Mutating a nanobody against Helicobacter pylori GTP cyclohydrolase 1

The surface this nanobody covers on Helicobacter pylori GTP cyclohydrolase 1 has two main parts: the edge of a beta strand and a helix near the end of the chain. The nanobody's CDR3 loop runs along the strand, pairing backbone to backbone, while CDR1 and CDR2 meet the helix.

Target sequence: MENFFNQFFENIGEDKNREGLKETPKRVQELWKFLYKGYKEDPRVALKSAYFQGVCDEMIVAQNIEFYSTCEHHLLPFLGNISLGYIPKEKIVGISAIAKLIEIYSKRLQIQERLTTQITETFDEIIEPRGVIVVCEAKHLCMSMQGVQKQNAIIKTSVLRGLFKKDPKTRAEFMQLLKS

Starting nanobody sequence: EVQLVESGGGVVQPGGSLRLSCAASGFTDTNFLDYWYRQAAGIERELIASIFSGGSKLYVDSVKGRFTISRDNSENTMYLQMNSLRAEDTGLYYCARLVVRERGNIKILSLSLEYWGQGTLVTVSS

Predicted complex (target, then binder):
């Protein structure tokens, strides 16, 4: 890793021996452990260990869960909020498990569409709800930093399964709730 | 304790207008969805319109452009302004409320409407 950072500094025209850069390789390596720790965690295991049996005739919505991820195209950040709604069948999950699911997938190299899909499909597979919907809204720094500079662009993706796909009333109630 | 009371129903000719009211009392929650449903004879209740406590509104296609849902939070009252009424608009009109329960970032809504009014009759006939 030290050779990697030395080559990086030289390639961009920096002085690798500059005092301000002495600790940078160590700081970046520790940061990368945090930013990409999702590769070392199994989201299915996290969900399986964090639900309980329960039946309810309710829609449960985890709204505006903040996330930070890395676009795989340029290794630049995208960040924003994910909201997840589901209607339980036999399994009910707490917010900490939903937040952990989001964290695991977001702490990887990603594209926003795949991130949204992976969260939805894993939740659907493990929790087996009557329906699930995931909405992701994000700002992409690659748009800002590569000369396009569209600082306020918000990219929205959504993936839905079950009753949210089949029943317009259920979908509409979720969307009304998100606008509050 | 909690109560929803509809008023404003009556007999009106086709093309006429009515304004329905739904007064809510006894509720302590500040986050909710309010609904208007209607029921014609021999038919199950159908959703007409909804309004969130934050103001966002939804209408079914059959009433878009003719009906307007609104809310006066100071009086805890929801309204349905019905214009260009047709014979097929005849029925019992119900208001309903769905309370949104909050715990941090979690919102929980029942799929079955828990609170209903008694209904107000609207008859559209010549």
């Amino acid at each position: 890793m030290e050779n990697f950072f030395n080559q990086f500094f030289e390639n961009i025209g920096e002085d690798k021996n500059r005092e301000g850069l002495k600790e940078t390789p160590k700081r970046v390596q520790e940061l990368w452990k945090f930013l990409y720790k999702g590769y070392k965690e199994d989201p299915r295991v996290a969900l399986k260990s964090a639900y309980f049996q329960g039946v309810c005739d309710e829609m449960i919505v985890a709204q505006n869960i903040e996330f930070y991820s890395t676009c795989e195209h340029h290794l630049l950040p995208f960040l924003g909020n994910i909201s997840l709604g589901y209607i339980p069948k036999e399994k009910i999950v707490g917010i900490s498990a939903i937040a952990k699911l989001i964290e695991i997938y977001s702490k990887r190299l990603q594209i926003q569409e795949r991130l949204t899909t992976q969260i939805t499909e894993t939740f659907d597979e493990i929790i087996e709800p009557r329906g699930v919907i995931v909405v992701c809204e994000a700002k992409h720094l690659c748009m800002s930093m590569q000369g396009v500079q569209k600082q306020n662009a918000i990219i929205k993706t959504s993936v839905l399964r079950g009753l949210f796909k089949k029943d317009p009333k259920t979908r509409a109630e979720f969307m009304q709730l998100l606008k509050s | 304790e909690v109560q929803l009371v509809e008023s404003g129903g009556g007999v009106v000719q086709p093309g006429g207008s009515l304004r329905l009211s739904c007064a809510a009392s006894g509720f302590t929650d500040t986050n909710f969805l309010d609904y208007w449903y209607r029921q014609a004879a021999g038919i199950e209740r159908e959703l007409i319109a909804s309004i969130f406590s934050g103001g966002s509104k939804l209408y079914v296609d059959s009433v878009k452009g003719r009906f307007t849902i609104s809310r006066d939070n100071s009086e805890n009252t929801m309204y349905l302004q019905m214009n260009s009424l047709r014979a097929e608009d005849t029925g019992l009109y119900y208001c309903a409320r769905l309370v949104v329960r909050e715990r941090g970032n979690i919102k929980i809504l029942s799929l079955s409407l828990e609170y209903w009014g008694q209904g107000t009759l609207v008859t559209v006939s010549s």

Residues are numbered sequentially along each chain, so nanobody positions do not follow an antibody numbering scheme. The covered strand and its flanking residues span target D57 to N64, and the helical face and its tail span target K169 to S180.

All structures and binding changes here are computed predictions, with no measurement to confirm them. Each round makes one mutation in the reference, meaning the best design so far, and compares the two. The starting nanobody is the first reference.

Round 1. What happens when L111G removes a side chain from CDR3?

Prediction: The variant is expected to be a weaker binder, and the reference stays. Nanobody L111 rests against target D57, E58 and I87, and its backbone hydrogen bonds to that of D57. With glycine, the nanobody cannot be placed reliably on the target. Lost packing and a floppier backbone are both plausible causes.

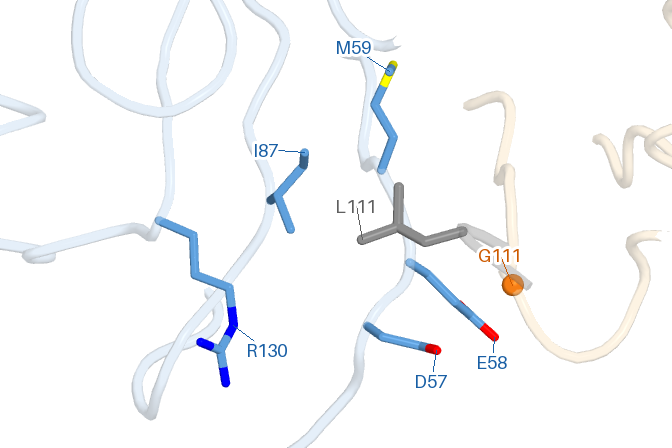
L111G beside target D57, E58 and I87, with the old side chain in gray, the new residue in orange and target residues in blue. Only one of the repeated predictions is pictured each time, with dashes for its possible hydrogen bonds; a bond that most other predictions lack is treated as absent in the text.

Round 2. How does proline fare at the same position, in L111P?

Prediction: Computed affinity decreases, so leucine remains. Again there is no trustworthy bound structure to inspect. Proline restricts the backbone and lacks an amide hydrogen, which probably makes it a poor fit where CDR3 pairs with the target's backbone.

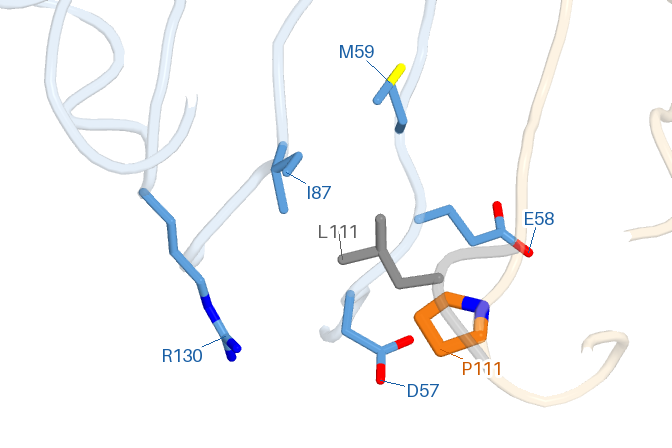
L111P with target D57, E58, M59 and I87.

Round 3. What about L111I, which exchanges leucine for its isomer?

Prediction: This mutation is predicted to impair binding and is dropped. The bound arrangement is uncertain here too. Isoleucine matches leucine in size and greasiness but branches closer to the backbone. Together, the three substitutions suggest that the spot beside target I87 favors leucine's particular shape.

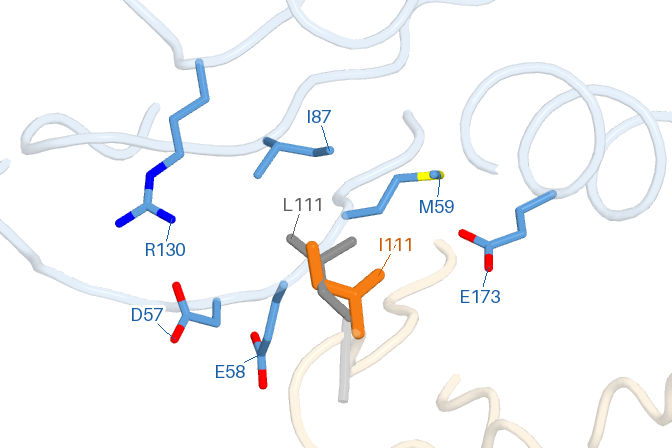
L111I with target D57, E58, M59, I87 and E173.

Round 4. What does L109K do, two positions earlier in CDR3?

Prediction: Modelled binding is weaker, and the reference stands. Nanobody L109 pairs with the backbone of target M59 and lies against the side chains of M59 and L177. The lysine variant yields no dependable complex. A likely reason is the cost of putting a charge between two hydrophobic residues.

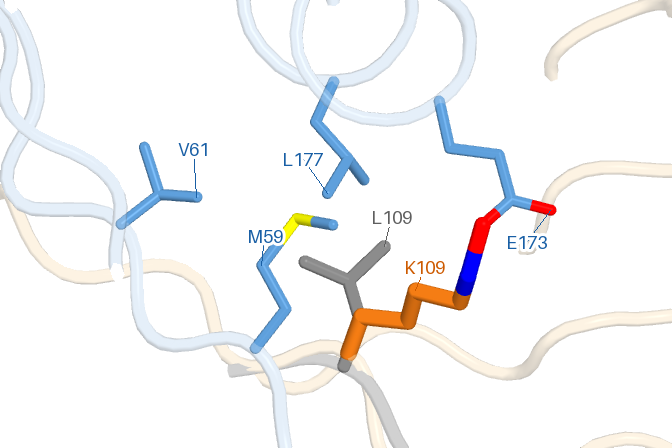
L109K among target M59, V61, E173 and L177.

Round 5. How does the design respond to L58Y in CDR2?

Prediction: Computed affinity increases greatly, and this variant becomes the reference. Nanobody L58 touches A172 and Q176 on the target helix, whereas the tyrosine touches only A172 in this model.

The new contacts appear elsewhere. Nanobody L33 meets target E173, nanobody L47 meets target K169, and nanobody S56 hydrogen bonds to the backbone of target Q176, although nanobody K107 loses its packing against target L177. The broad aromatic ring may help seat the nanobody along the helix, but its own contacts do not explain so large a change.

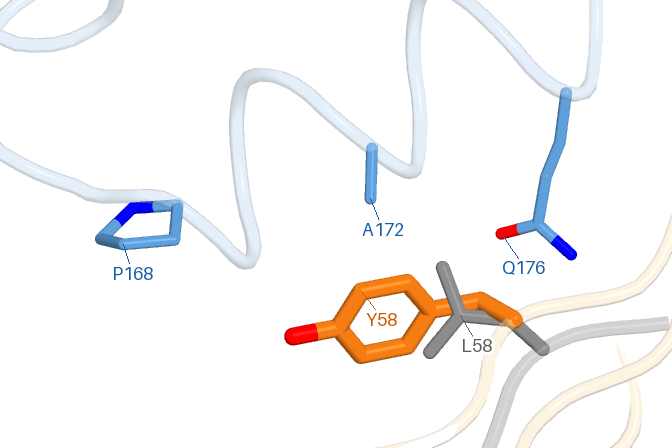
L58Y facing target P168, A172 and Q176.

Round 6. What is the effect of S110N, between the two CDR3 leucines just tested?

Prediction: S110N is predicted to improve binding and is carried forward with L58Y. Serine and asparagine both only graze target D57 and E58. Elsewhere, nanobody Y35 gains packing and Y37 a hydrogen bond with target K169, and nanobody N105 bonds to the backbone of target N64. Meanwhile nanobody L109 loses contact with target L177, and nanobody S112 loses its hydrogen bond to target D57. The benefit may come from a shift in how the loop sits, since no direct contact accounts for it.

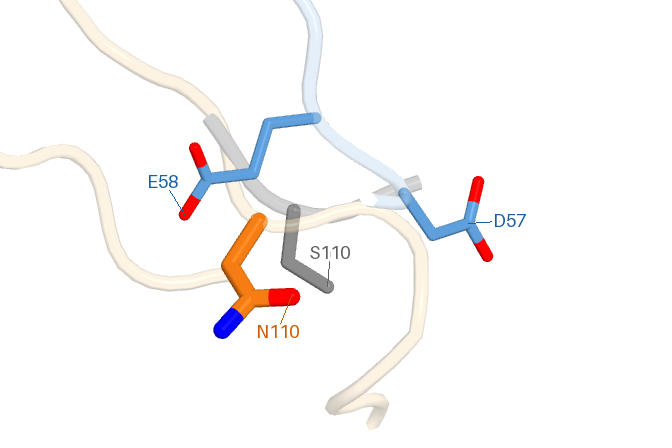
S110N next to target D57 and E58.

Round 7. What follows when L98K puts a positive charge near the base of CDR3?

Prediction: The variant is expected to be a stronger binder, so L98K joins the reference. The leucine only brushes target E173, while the lysine forms a salt bridge with it. The lysine also sits near target K169, a like charge, but the attraction appears to outweigh that repulsion. Nanobody L111 adds a contact with target M59, while the Y35 packing and N105 hydrogen bond that the nanobody gained in the previous round disappear.

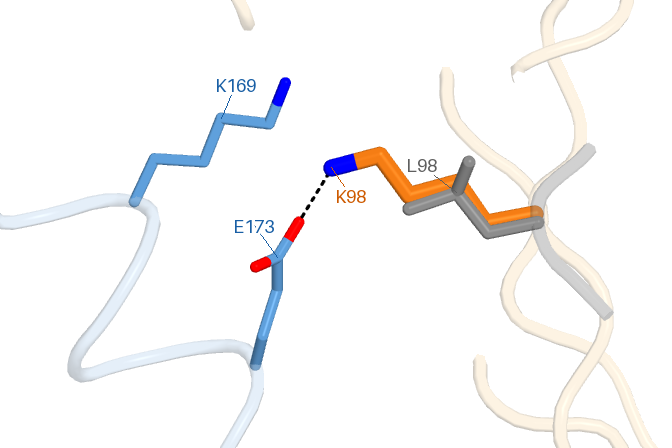
L98K with target K169 and E173.

Round 8. How does a small polar residue compare there, in K98S?

Prediction: Modelled binding is reduced, and lysine stays. Serine makes no lasting contact with the target, so the salt bridge to E173 is gone. Nanobody S112 regains its hydrogen bond to target D57, but the helix side loosens: nanobody Y37 loses its bond to target K169, and nanobody L33 and S56 each lose an interaction with target Q176. With both leucine and serine ranking below lysine, this position seems to favor reach combined with positive charge.

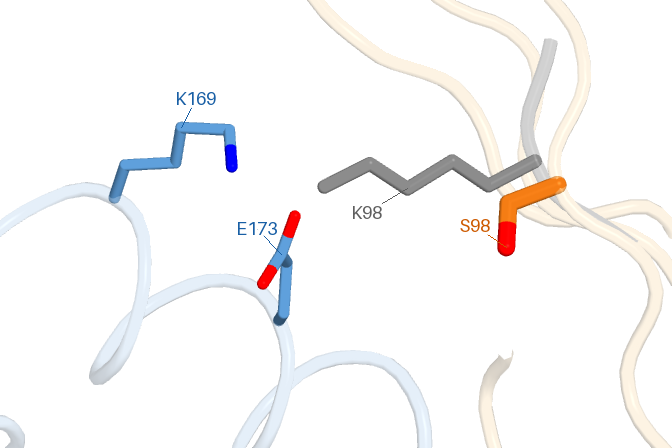
K98S with target K169 and E173.

Round 9. What does N31T in CDR1 do?

Prediction: Computed binding is essentially unchanged, and the mutation is not kept. Neither asparagine nor threonine holds a steady contact with the target, which fits the neutral result. Nanobody S56 picks up a contact with target K179, with no evident benefit.

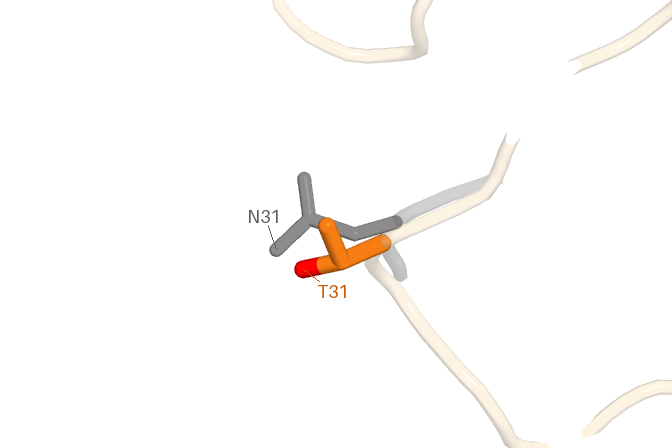
N31T on the nanobody, with no target residue near enough to be drawn.

Round 10. What happens when I106V shortens a CDR3 side chain by one carbon?

Prediction: Expected affinity stays about the same, as does the reference. Nanobody I106 lies against target A62 and I95, and valine keeps only the I95 contact. The extra reach toward A62 apparently matters little.

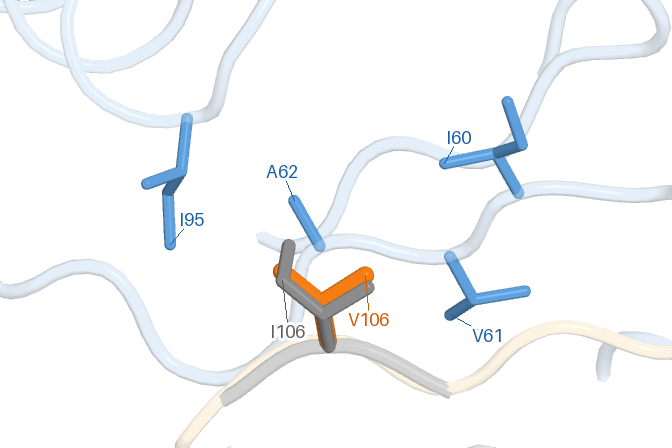
I106V near target I60, V61, A62 and I95.

Round 11. How does N105D, turning a CDR3 amide into an acid, affect the design?

Prediction: The variant is expected to bind about as well as the reference and is set aside. Nanobody N105 pairs backbone to backbone with target Q63 and also reaches that backbone with its side chain. Aspartate loses the side-chain bond but preserves the pairing, which may be the more important interaction.

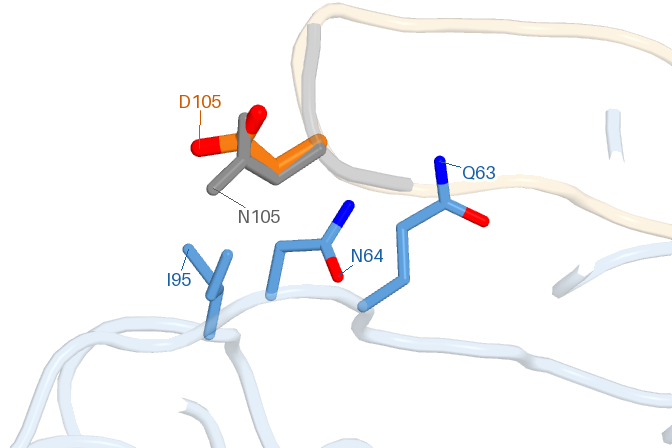
N105D alongside target Q63, N64 and I95.

Round 12. What comes of S112R, which places a CDR3 arginine near target D57?

Prediction: Modelled binding is much the same, so serine remains. Opposite charges could attract here, but no salt bridge forms. Serine sits against D57, while arginine hardly engages it, perhaps because its long side chain is just as comfortable in water. Farther along the loop, nanobody N105 regains its bond to the backbone of target N64.

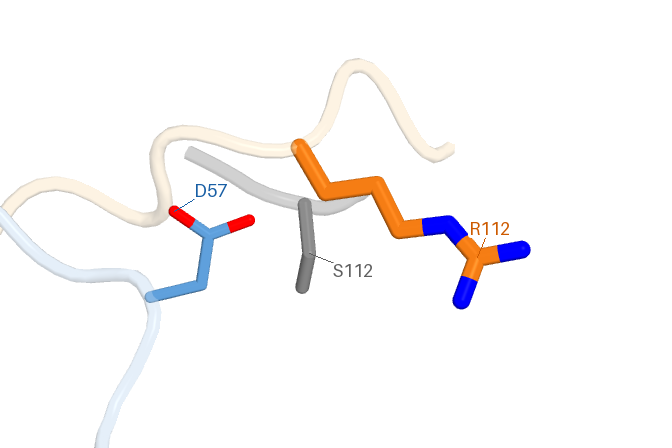
S112R beside target D57.

Round 13. How does S112N behave at that position?

Prediction: No appreciable change in affinity is predicted, and the reference holds. Asparagine keeps the packing against target D57 and adds a hydrogen bond to it, while nanobody S56 touches target K179. A surface hydrogen bond often just replaces one to water, which could be why serine, arginine and asparagine rank alike.

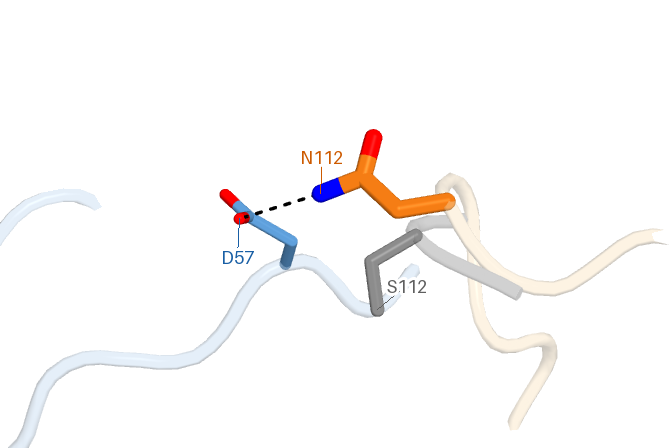
S112N beside target D57.

Round 14. What if Y58L restores the original CDR2 leucine, now that S110N and L98K are present?

Prediction: Computed affinity decreases, so tyrosine is retained. In the current reference, nanobody Y58 lies across both A172 and Q176 of the target, and leucine reaches only A172. A new contact between nanobody S56 and target K179 does not compensate. This agrees with round 5 and suggests that the larger ring suits the helix in both backgrounds.

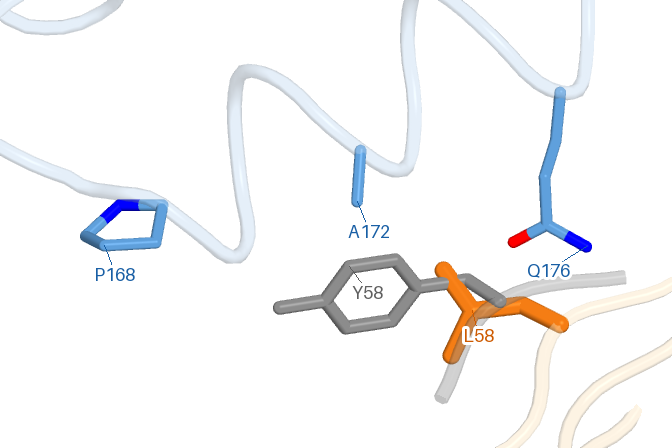
Y58L facing target P168, A172 and Q176.

Round 15. What does F52N do by exchanging a CDR2 ring for a small amide?

Prediction: Modelled binding is about level with the reference, which keeps phenylalanine. Nanobody F52 leans on target L177 and S180. Asparagine instead rests against target Q176 and hydrogen bonds to its backbone.

Other contacts rearrange too. Nanobody N31 bonds to target S180, and nanobody S56 and N105 touch target K179 and I95 respectively, while nanobody S56 and Y58 give up interactions with target Q176. The gains and losses may roughly cancel.

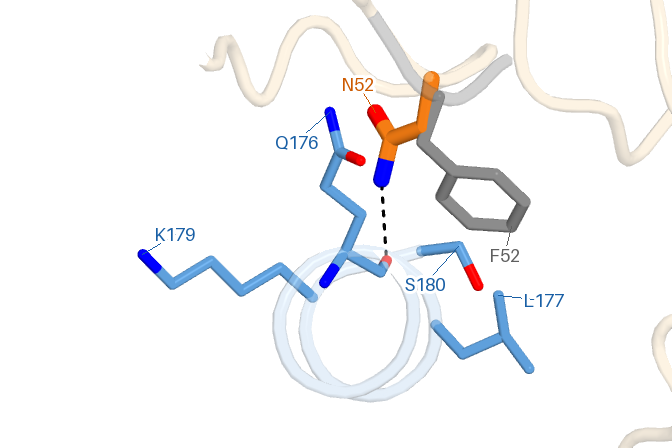
F52N with target Q176, L177, K179 and S180.

Round 16. How does the design take G54R, which adds a long side chain to CDR2?

Prediction: Expected binding is effectively unchanged, and glycine stays. Nanobody G54 scarcely reaches target S180, while arginine settles against it. S180 ends the target chain, and chain ends are often mobile, so this contact may be worth little.

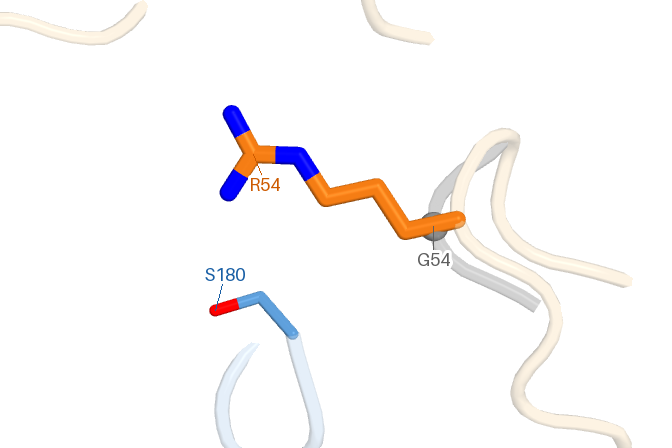
G54R near target S180.

The best design overall is L58Y/L98K/S110N. It is expected to be a much stronger binder than the starting nanobody, and its interface is modelled with confidence.

Final nanobody sequence: EVQLVESGGGVVQPGGSLRLSCAASGFTDTNFLDYWYRQAAGIERELIASIFSGGSKYYVDSVKGRFTISRDNSENTMYLQMNSLRAEDTGLYYCARKVVRERGNIKILNLSLEYWGQGTLVTVSS

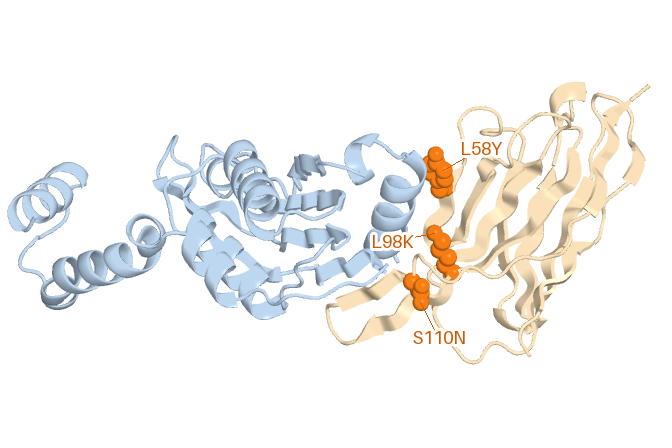
The whole final complex, with the target in pale blue, the nanobody in pale orange and the L58Y/L98K/S110N side chains as orange spheres.

Along the target strand, the predictions favor a CDR3 that pairs through its backbone, with nanobody positions 105, 107, 109 and 111 meeting target Q63, V61, M59 and D57. Leucine is preferred among the residues tried at 109 and 111, where it covers target M59 and, from 111, I87. Asparagine is favored over serine at nanobody position 110, for reasons the contacts leave unclear.

Along the helix, the predictions favor tyrosine at nanobody position 58, over target A172 and Q176, and lysine at position 98, within reach of target E173. In the final model these are supported by a hydrogen bond from nanobody Y35 to target E173, and by nanobody Y37, L47 and E114 gathered around target K169.

Nanobody positions 31, 52, 54, 105, 106 and 112 tolerate the substitutions tried, with no predicted gain. The nanobody changes to avoid, on these predictions, are glycine, proline or isoleucine at 111, lysine in the hydrophobic site at 109, a return to leucine at 58, and loss of the long, positively charged side chain at 98.